Editing a helical minibinder against a thioesterase domain

The target is a thioesterase domain-containing protein, possibly just one domain of it: MKYASFETEHRVRPDDIDMFQHVHNSKYFDYVMAARYEQMDTCYGMAMEKFMARGFGWVVRTAFIEYKRALMMGDYFLVKTGIQTIDEKGCRVHFVITNKATKKISCDGWLDFSMIEMKTGKAVKVPEDVIEHYHI

The starting binder is: SNEEARMMRRNLRFFQRGVRKMEREVERYSRDGSKAPELAEARADLAGAQEAVAAYARVVRRNQ

The two are predicted to dock like this:
């Protein structure tokens, strides 16, 4: 494995649930994104803020999410992410969300990120030094 | 498309969270006079990020 995986713990919030006390499916994307941004800072030492200061940001172009078991009001969950690939065209990050109490997978999948120039919204090549930073 | 616009708004929110984090870091350094070089760098980084987010917000609005 050329890339590390990291895991952060989170809690279902009241705003996340539908009328049946299940987390809305659309919210799982937000959970993964929030966890990934936290992990960029605390685990990789290359926070999103450093890219933004230079006028660049990472954005999701494609997401694949398989929903296996719903999270409920009050659940704690773990988000594990890791880079599958990174090159000048972008990166694919895999993720798994696990219910902490039951230890069962709630959802998993991957996100394809592109780097953008923020002032135009256009995709740009990922710099080689960034690519090398994420290798272990 | 409505899906693209929604994704761009979501991206913008995550970038704005980053700016708020940088604002807190600048405030922290500003209270400690022994951190003058770190404060200068943090202020420059914040200014760059604020400009970038403002520009991206305009891109998002044009795509609504």
């Amino acid at each position: 494995m050329k890339y590390a995986s990291f895991e952060t713990e989170h809690r279902v919030r009241p705003d996340d649930i539908d009328m049946f006390q299940h987390v809305h499916n659309s919210k799982y994307f937000d959970y993964v994104m929030a966890a990934r941004y936290e992990q960029m800072d605390t685990c990789y030492g290359m926070a999103m803020e450093k890219f933004m200061a230079r006028g660049f940001g990472w954005v999701v172009r494609t997401a694949f999410i398989e929903y296996k078991r719903a999270l409920m009001m009050g659940d704690y969950f773990l988000v594990k992410t890791g880079i599958q690939t990174i090159d000048e065209k972008g990166c694919r990050v895999h993720f798994v969300i696990t219910n902490k109490a039951t230890k069962k997978i709630s959802c998993d999948g991957w996100l394809d990120f592109s780097m953008i120039e923020m002032k135009t919204g256009k995709a740009v090549k990922v710099p080689e030094d960034v690519i090398e930073h994420y290798h272990i | 498309s409505n899906e693209e616009a929604r994704m761009m708004r979501r991206n913008l929110r995550f970038f704005q969270r980053g700016v708020r984090k940088m604002e807190r870091e600048v405030e922290r350094y500003s209270r400690d006079g022994s951190k003058a070089p770190e404060l200068a760098e943090a202020r420059a980084d914040l200014a760059g990020a604020q400009e970038a987010v403002a520009a991206y917000a305009r891109v998002v609005r044009r795509n609504q």

All structures and binding outcomes here are computed, and none comes from an experiment.

The first variant makes the binder edits F15->L and A49->E, and is predicted to bind far worse. In the parent sequence, F15 on helix 1 sits among the target's M48, M52, G57, V59 and M118, while A49 on helix 2 meets target M52. The variant cannot be docked reliably, so its contacts are unknown. Putting a charge beside this greasy patch may be costly, as may losing the ring.

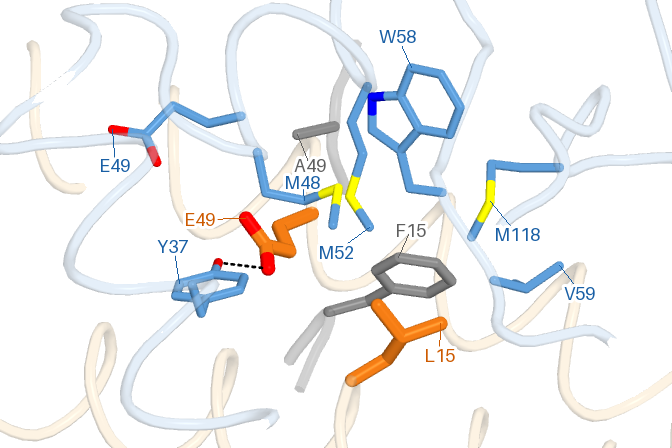
F15->L and A49->E near target M48, M52, V59 and M118, with old side chains gray, new ones orange and target residues blue. The close-ups each come from a single predicted structure, whose polar contacts are dashed; the discussion ignores those that don't recur across predictions.

Next come R10->Q and G48->M, which together underperform in silico. Glutamine keeps arginine's contact from helix 1 to target F29. On helix 2, methionine rests against target A53, which glycine only grazed, and binder V53 gains contact with target M118. These contacts don't explain the drop.

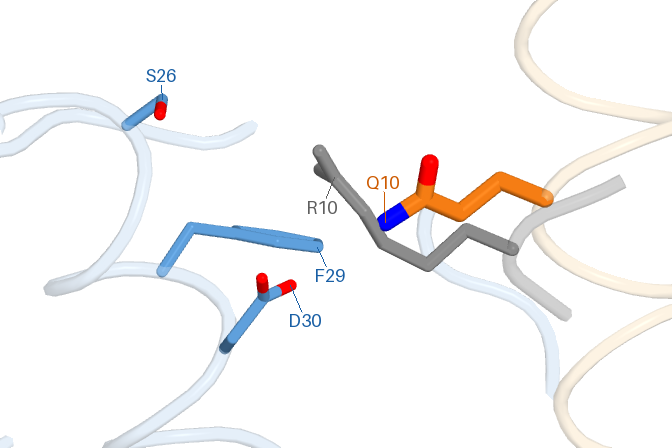
R10->Q beside target S26, F29 and D30.

With A52->V and V53->I, both on helix 2, the binder is much less likely to bind, by the model. V52 keeps alanine's contact with target M118 and adds K119, and I53 leans more firmly on target M52 than valine did. More contact is evidently no guarantee, perhaps because the added bulk shifts how the helix sits.

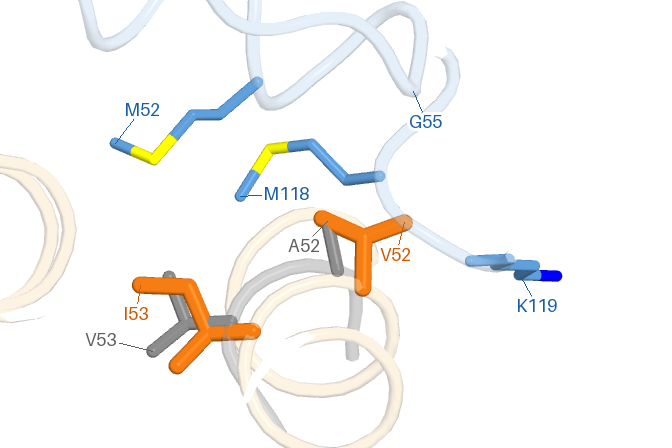
A52->V and V53->I with target M52, G55, M118 and K119.

Pairing R17->F with A52->V is expected to give a far weaker binder. F17 on helix 1 reaches target Y37, where arginine had no lasting partner. V52 again meets target M118 and K119, but binder D45, Y56 and V59 lose their contacts with target K50, M118 and T120, respectively. Two poor variants now share V52, which suggests that its branched side chain wedges helix 2 away.

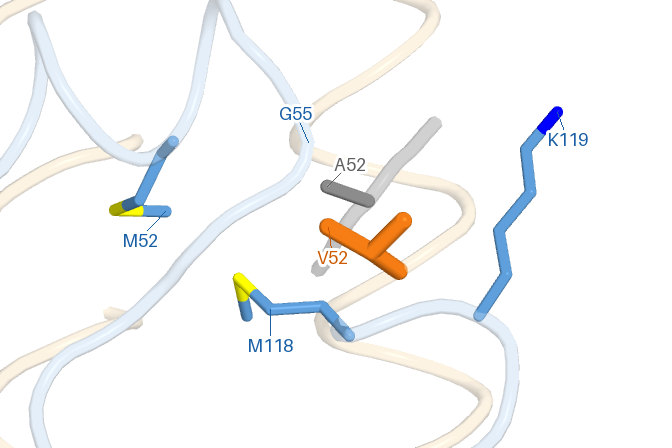
A52->V near target M52, M118 and K119.

The combination of F15->Y and V53->L is predicted to destabilize the complex severely. Tyrosine keeps most of phenylalanine's neighbors and hydrogen bonds to the backbone of target W58, but loses target V59. L53 only brushes target M52, and binder K21 loses its salt bridge to target E49. The hydrogen bond may not repay burying a hydroxyl among methionines, though the leucine could contribute too.

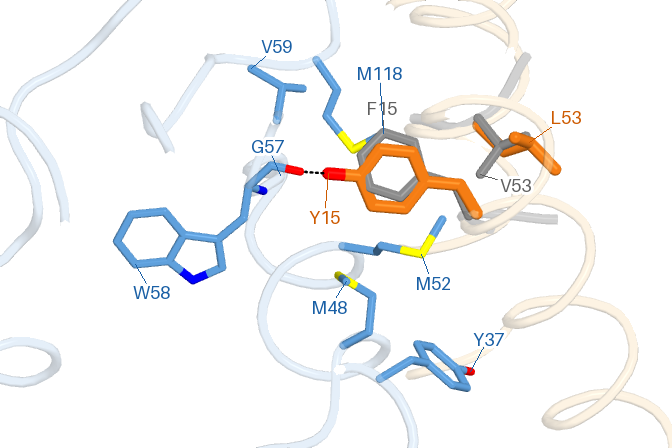
F15->Y and V53->L among target M48, M52, W58 and M118.

F14->V plus M22->N, both on helix 1, leaves predicted binding about the same. F14 lies across target M33, A34 and Y37, and valine retains only Y37. Asparagine takes over methionine's contact with target E49. Neither large hydrophobic side chain appears essential.

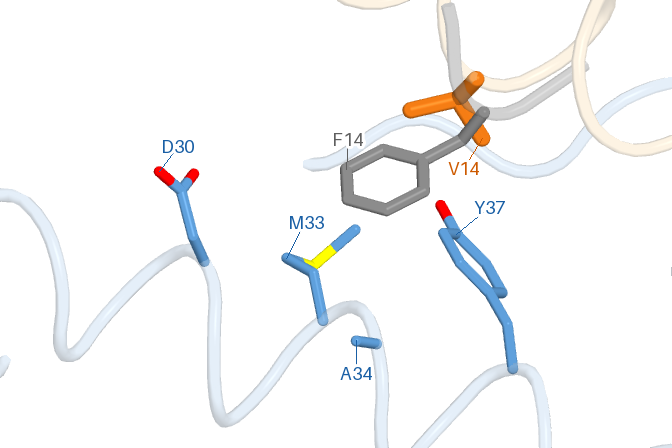
F14->V next to target M33, A34 and Y37.

A variant with F14->P and D45->F underperforms by a wide margin in silico. Proline keeps only target Y37, just as valine did, but can disrupt a helical backbone. On helix 2, F45 still touches target A53 but cannot form aspartate's salt bridge with target K50. Either cost could account for the result.

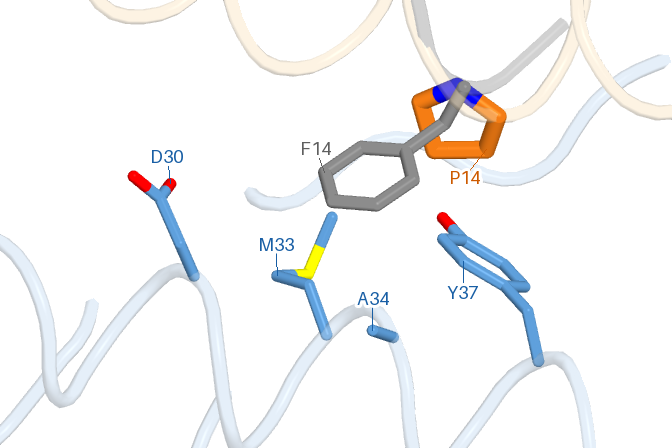
F14->P next to target M33, A34 and Y37.

After N11->F and F14->L, the binder is about as likely to bind as the parent sequence, by the model. N11 on helix 1 contacts target V59, and phenylalanine extends this to M33 and V60. L14 makes only glancing contact with target M33 and Y37, so a gain at one position may offset a loss at the other.

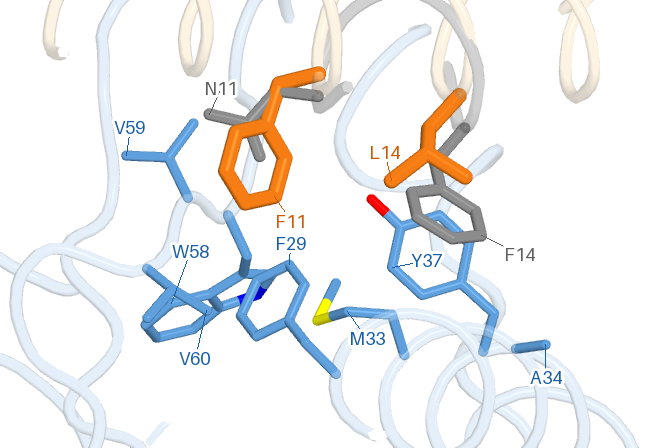
N11->F and F14->L with target M33, Y37, V59 and V60.

The edits K21->Y and M22->G are predicted to make binding much worse. In the parent sequence, K21 on helix 1 forms salt bridges with target D41 and E49, and M22 also touches E49. The model finds no convincing arrangement for the variant. Tyrosine removes a charge suited to this acidic patch, and glycine may loosen the helix.

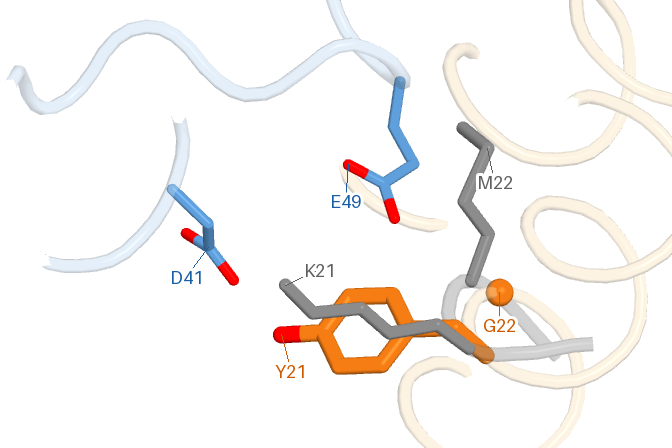
K21->Y and M22->G, laid onto the earlier design's pose, near target D41 and E49.

For K21->W with D45->P, a weaker binder is expected. Tryptophan lies against target D41 and E49 without lysine's charge pairing. Proline loses the salt bridge to target K50 and scarcely reaches A53. Surface contact seems a poor substitute for matched charges, although proline may also distort helix 2.

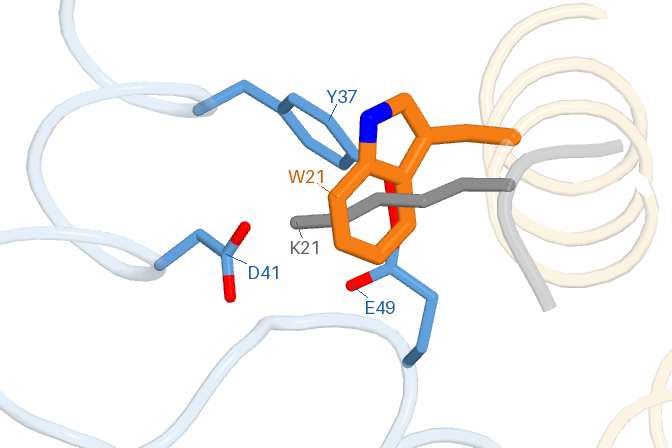
K21->W beside target Y37, D41 and E49.

F14->H together with V59->T is predicted to destabilize the complex. Histidine holds no consistent contact where phenylalanine covered target M33, A34 and Y37. Near the end of helix 2, threonine trades valine's contact with target T120 for a hydrogen bond to the K119 backbone. The lost nonpolar contacts plausibly outweigh that bond.

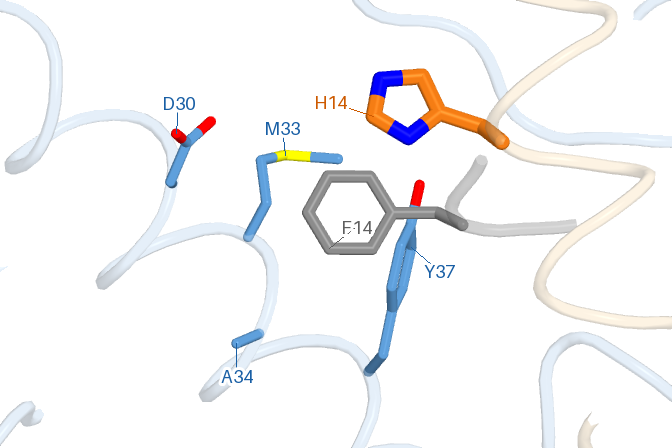
F14->H with target D30, M33, A34 and Y37.

Making F15->M and A49->G produces no clear change in silico. Methionine keeps target M48, M52 and M118 while giving up G57 and V59, and glycine only skims target M52 and A53. Position 15 therefore need not be aromatic, at least with a flexible hydrophobic replacement and glycine at 49.

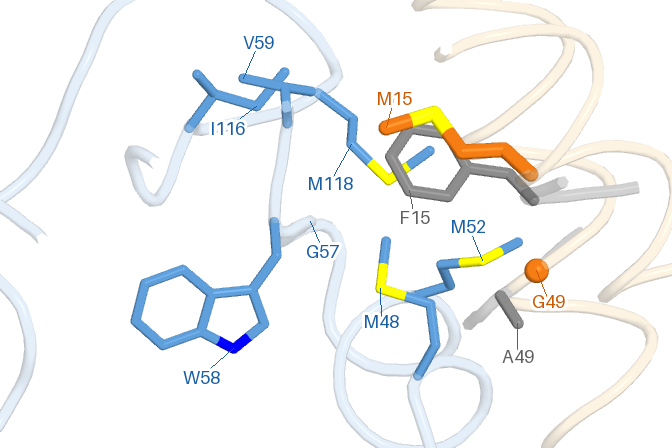
F15->M and A49->G among target M48, M52, V59 and M118.

With A52->P and V53->T, predicted binding again holds level. Proline keeps target M118 and adds target G55, while threonine stays in light contact with target M52 and M118, as valine does. Position 52 thus accepts something larger than alanine, so any trouble with valine there probably concerns shape.

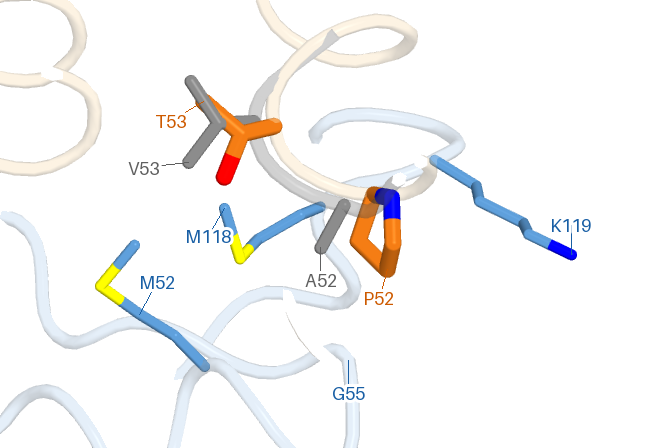
A52->P and V53->T near target M52, G55 and M118.

D45->N and V59->N make the binder far less likely to bind, by the model. N45 keeps target A53 but loses the salt bridge to K50, and N59 has only a faint hold on target T120 and G121. A new salt bridge from binder E51 to target K119 doesn't compensate. Every replacement of D45 has accompanied a decline, which suggests its charge matters, though none is tested alone.

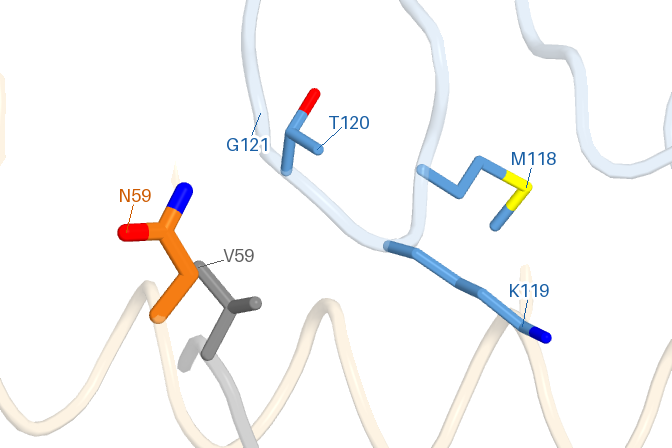
V59->N by the target loop of M118, K119, T120 and G121.

The variant carrying V53->T and A55->G outperforms the parent sequence in silico and takes its place. T53 keeps valine's light contacts. On helix 2, A55 pressed against target K119, whereas glycine just brushes M118 and K119, and binder A52 now reaches target G55. Removing the methyl group may let the helix settle closer to the target.

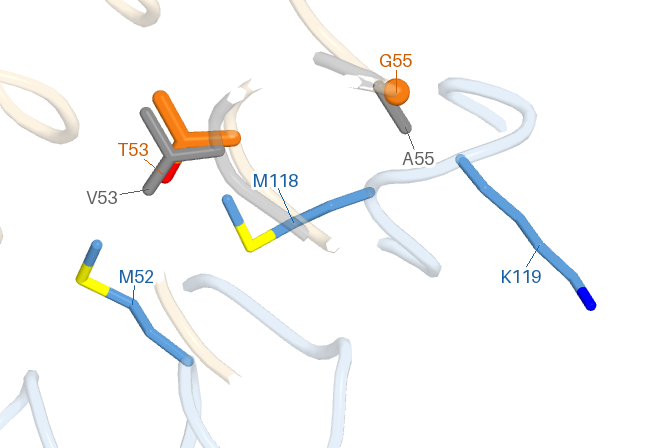
A55->G and V53->T with target M52, M118 and K119.

On this new parent sequence, R6->Q and T53->V are predicted to bind about equally well. Position 6 on helix 1 has no stable target partner either way, and the restored valine touches target M52 and M118 as lightly as threonine. This points to binder G55 as the likelier source of the preceding gain.

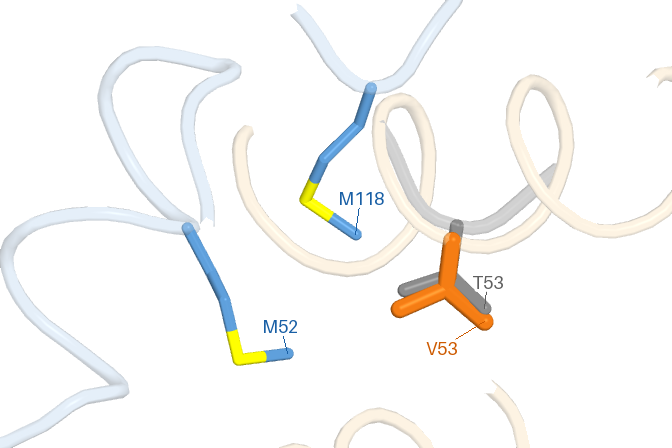
T53->V beside target M52 and M118.

Combining E41->M with T53->Q is expected to yield a much weaker binder. E41 on helix 2 forms a salt bridge with target K50, which methionine cannot do, and glutamine puts a longer polar side chain near target M52 and M118. The modelled complex is too uncertain to show which matters more.

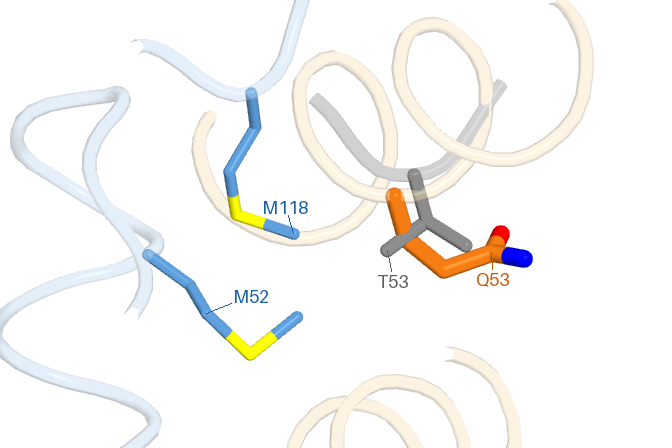
T53->Q beside target M52 and M118.

G55->W with V59->R is predicted to destabilize the complex greatly. In the parent sequence, these positions face target M118, K119 and T120. No trustworthy placement emerges for the variant, but tryptophan probably crowds that loop, and arginine brings positive charge near target K119 and K122.

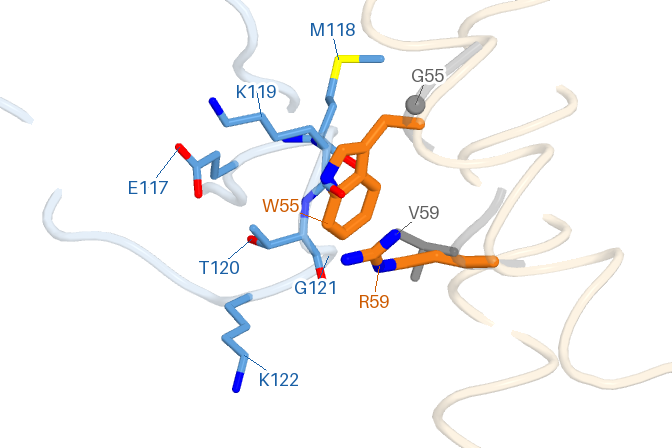
G55->W and V59->R, laid onto the earlier design's pose, near target M118, K119, T120 and K122.

F14->Q and G18->L, both on helix 1, are predicted to improve binding, and this variant becomes the parent sequence. Glutamine keeps the contacts that F14 now has with target F29, M33 and Y37, and adds a hydrogen bond to D30. G18 hardly reached target E49, while leucine nestles against Y37, M48 and M52. Binder K21 loses its salt bridge to target D41. Filling a hydrophobic gap and adding a polar bond both plausibly help, but their shares can't be separated.

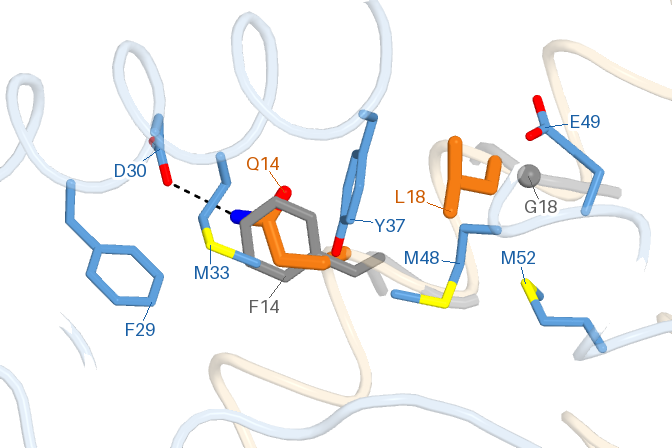
F14->Q and G18->L with target D30, M33, Y37, M48 and M52.

The best design overall carries F14->Q, G18->L, V53->T and A55->G, and is predicted to bind far better than the starting binder: SNEEARMMRRNLRQFQRLVRKMEREVERYSRDGSKAPELAEARADLAGAQEATAGYARVVRRNQ

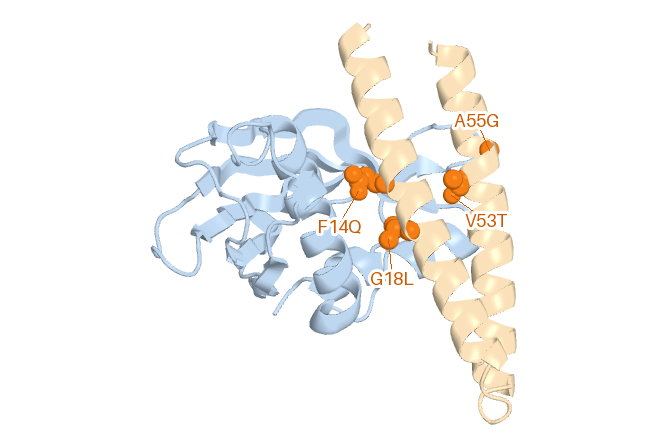
The whole final complex, with the target pale blue, the binder pale orange and side chains that differ from the start as orange spheres.

For this target, the predictions favor a hydrophobic center on helix 1. That means phenylalanine at binder position 15 against target M52, V59 and M118, with methionine tolerated, and leucine at 18 against target Y37, M48 and M52. Position 14 is more forgiving, and glutamine there can both cover target M33 and hydrogen bond to D30. Around this center, the model favors matched charges, with binder K21 facing target E49 and binder E41 and D45 facing target K50.

On helix 2, the predictions favor compact residues: alanine or glycine at 49, alanine or proline at 52, valine or threonine at 53, and glycine at 55. Binder Y56 and V59 rest on the target's stretch from I116 to G121. Since all edits come in pairs, the cautions are inferences, but the model disfavors variants with valine at 52, longer side chains at 53, bulk at 55, polar residues at 59, or no charge at 21, 41 or 45.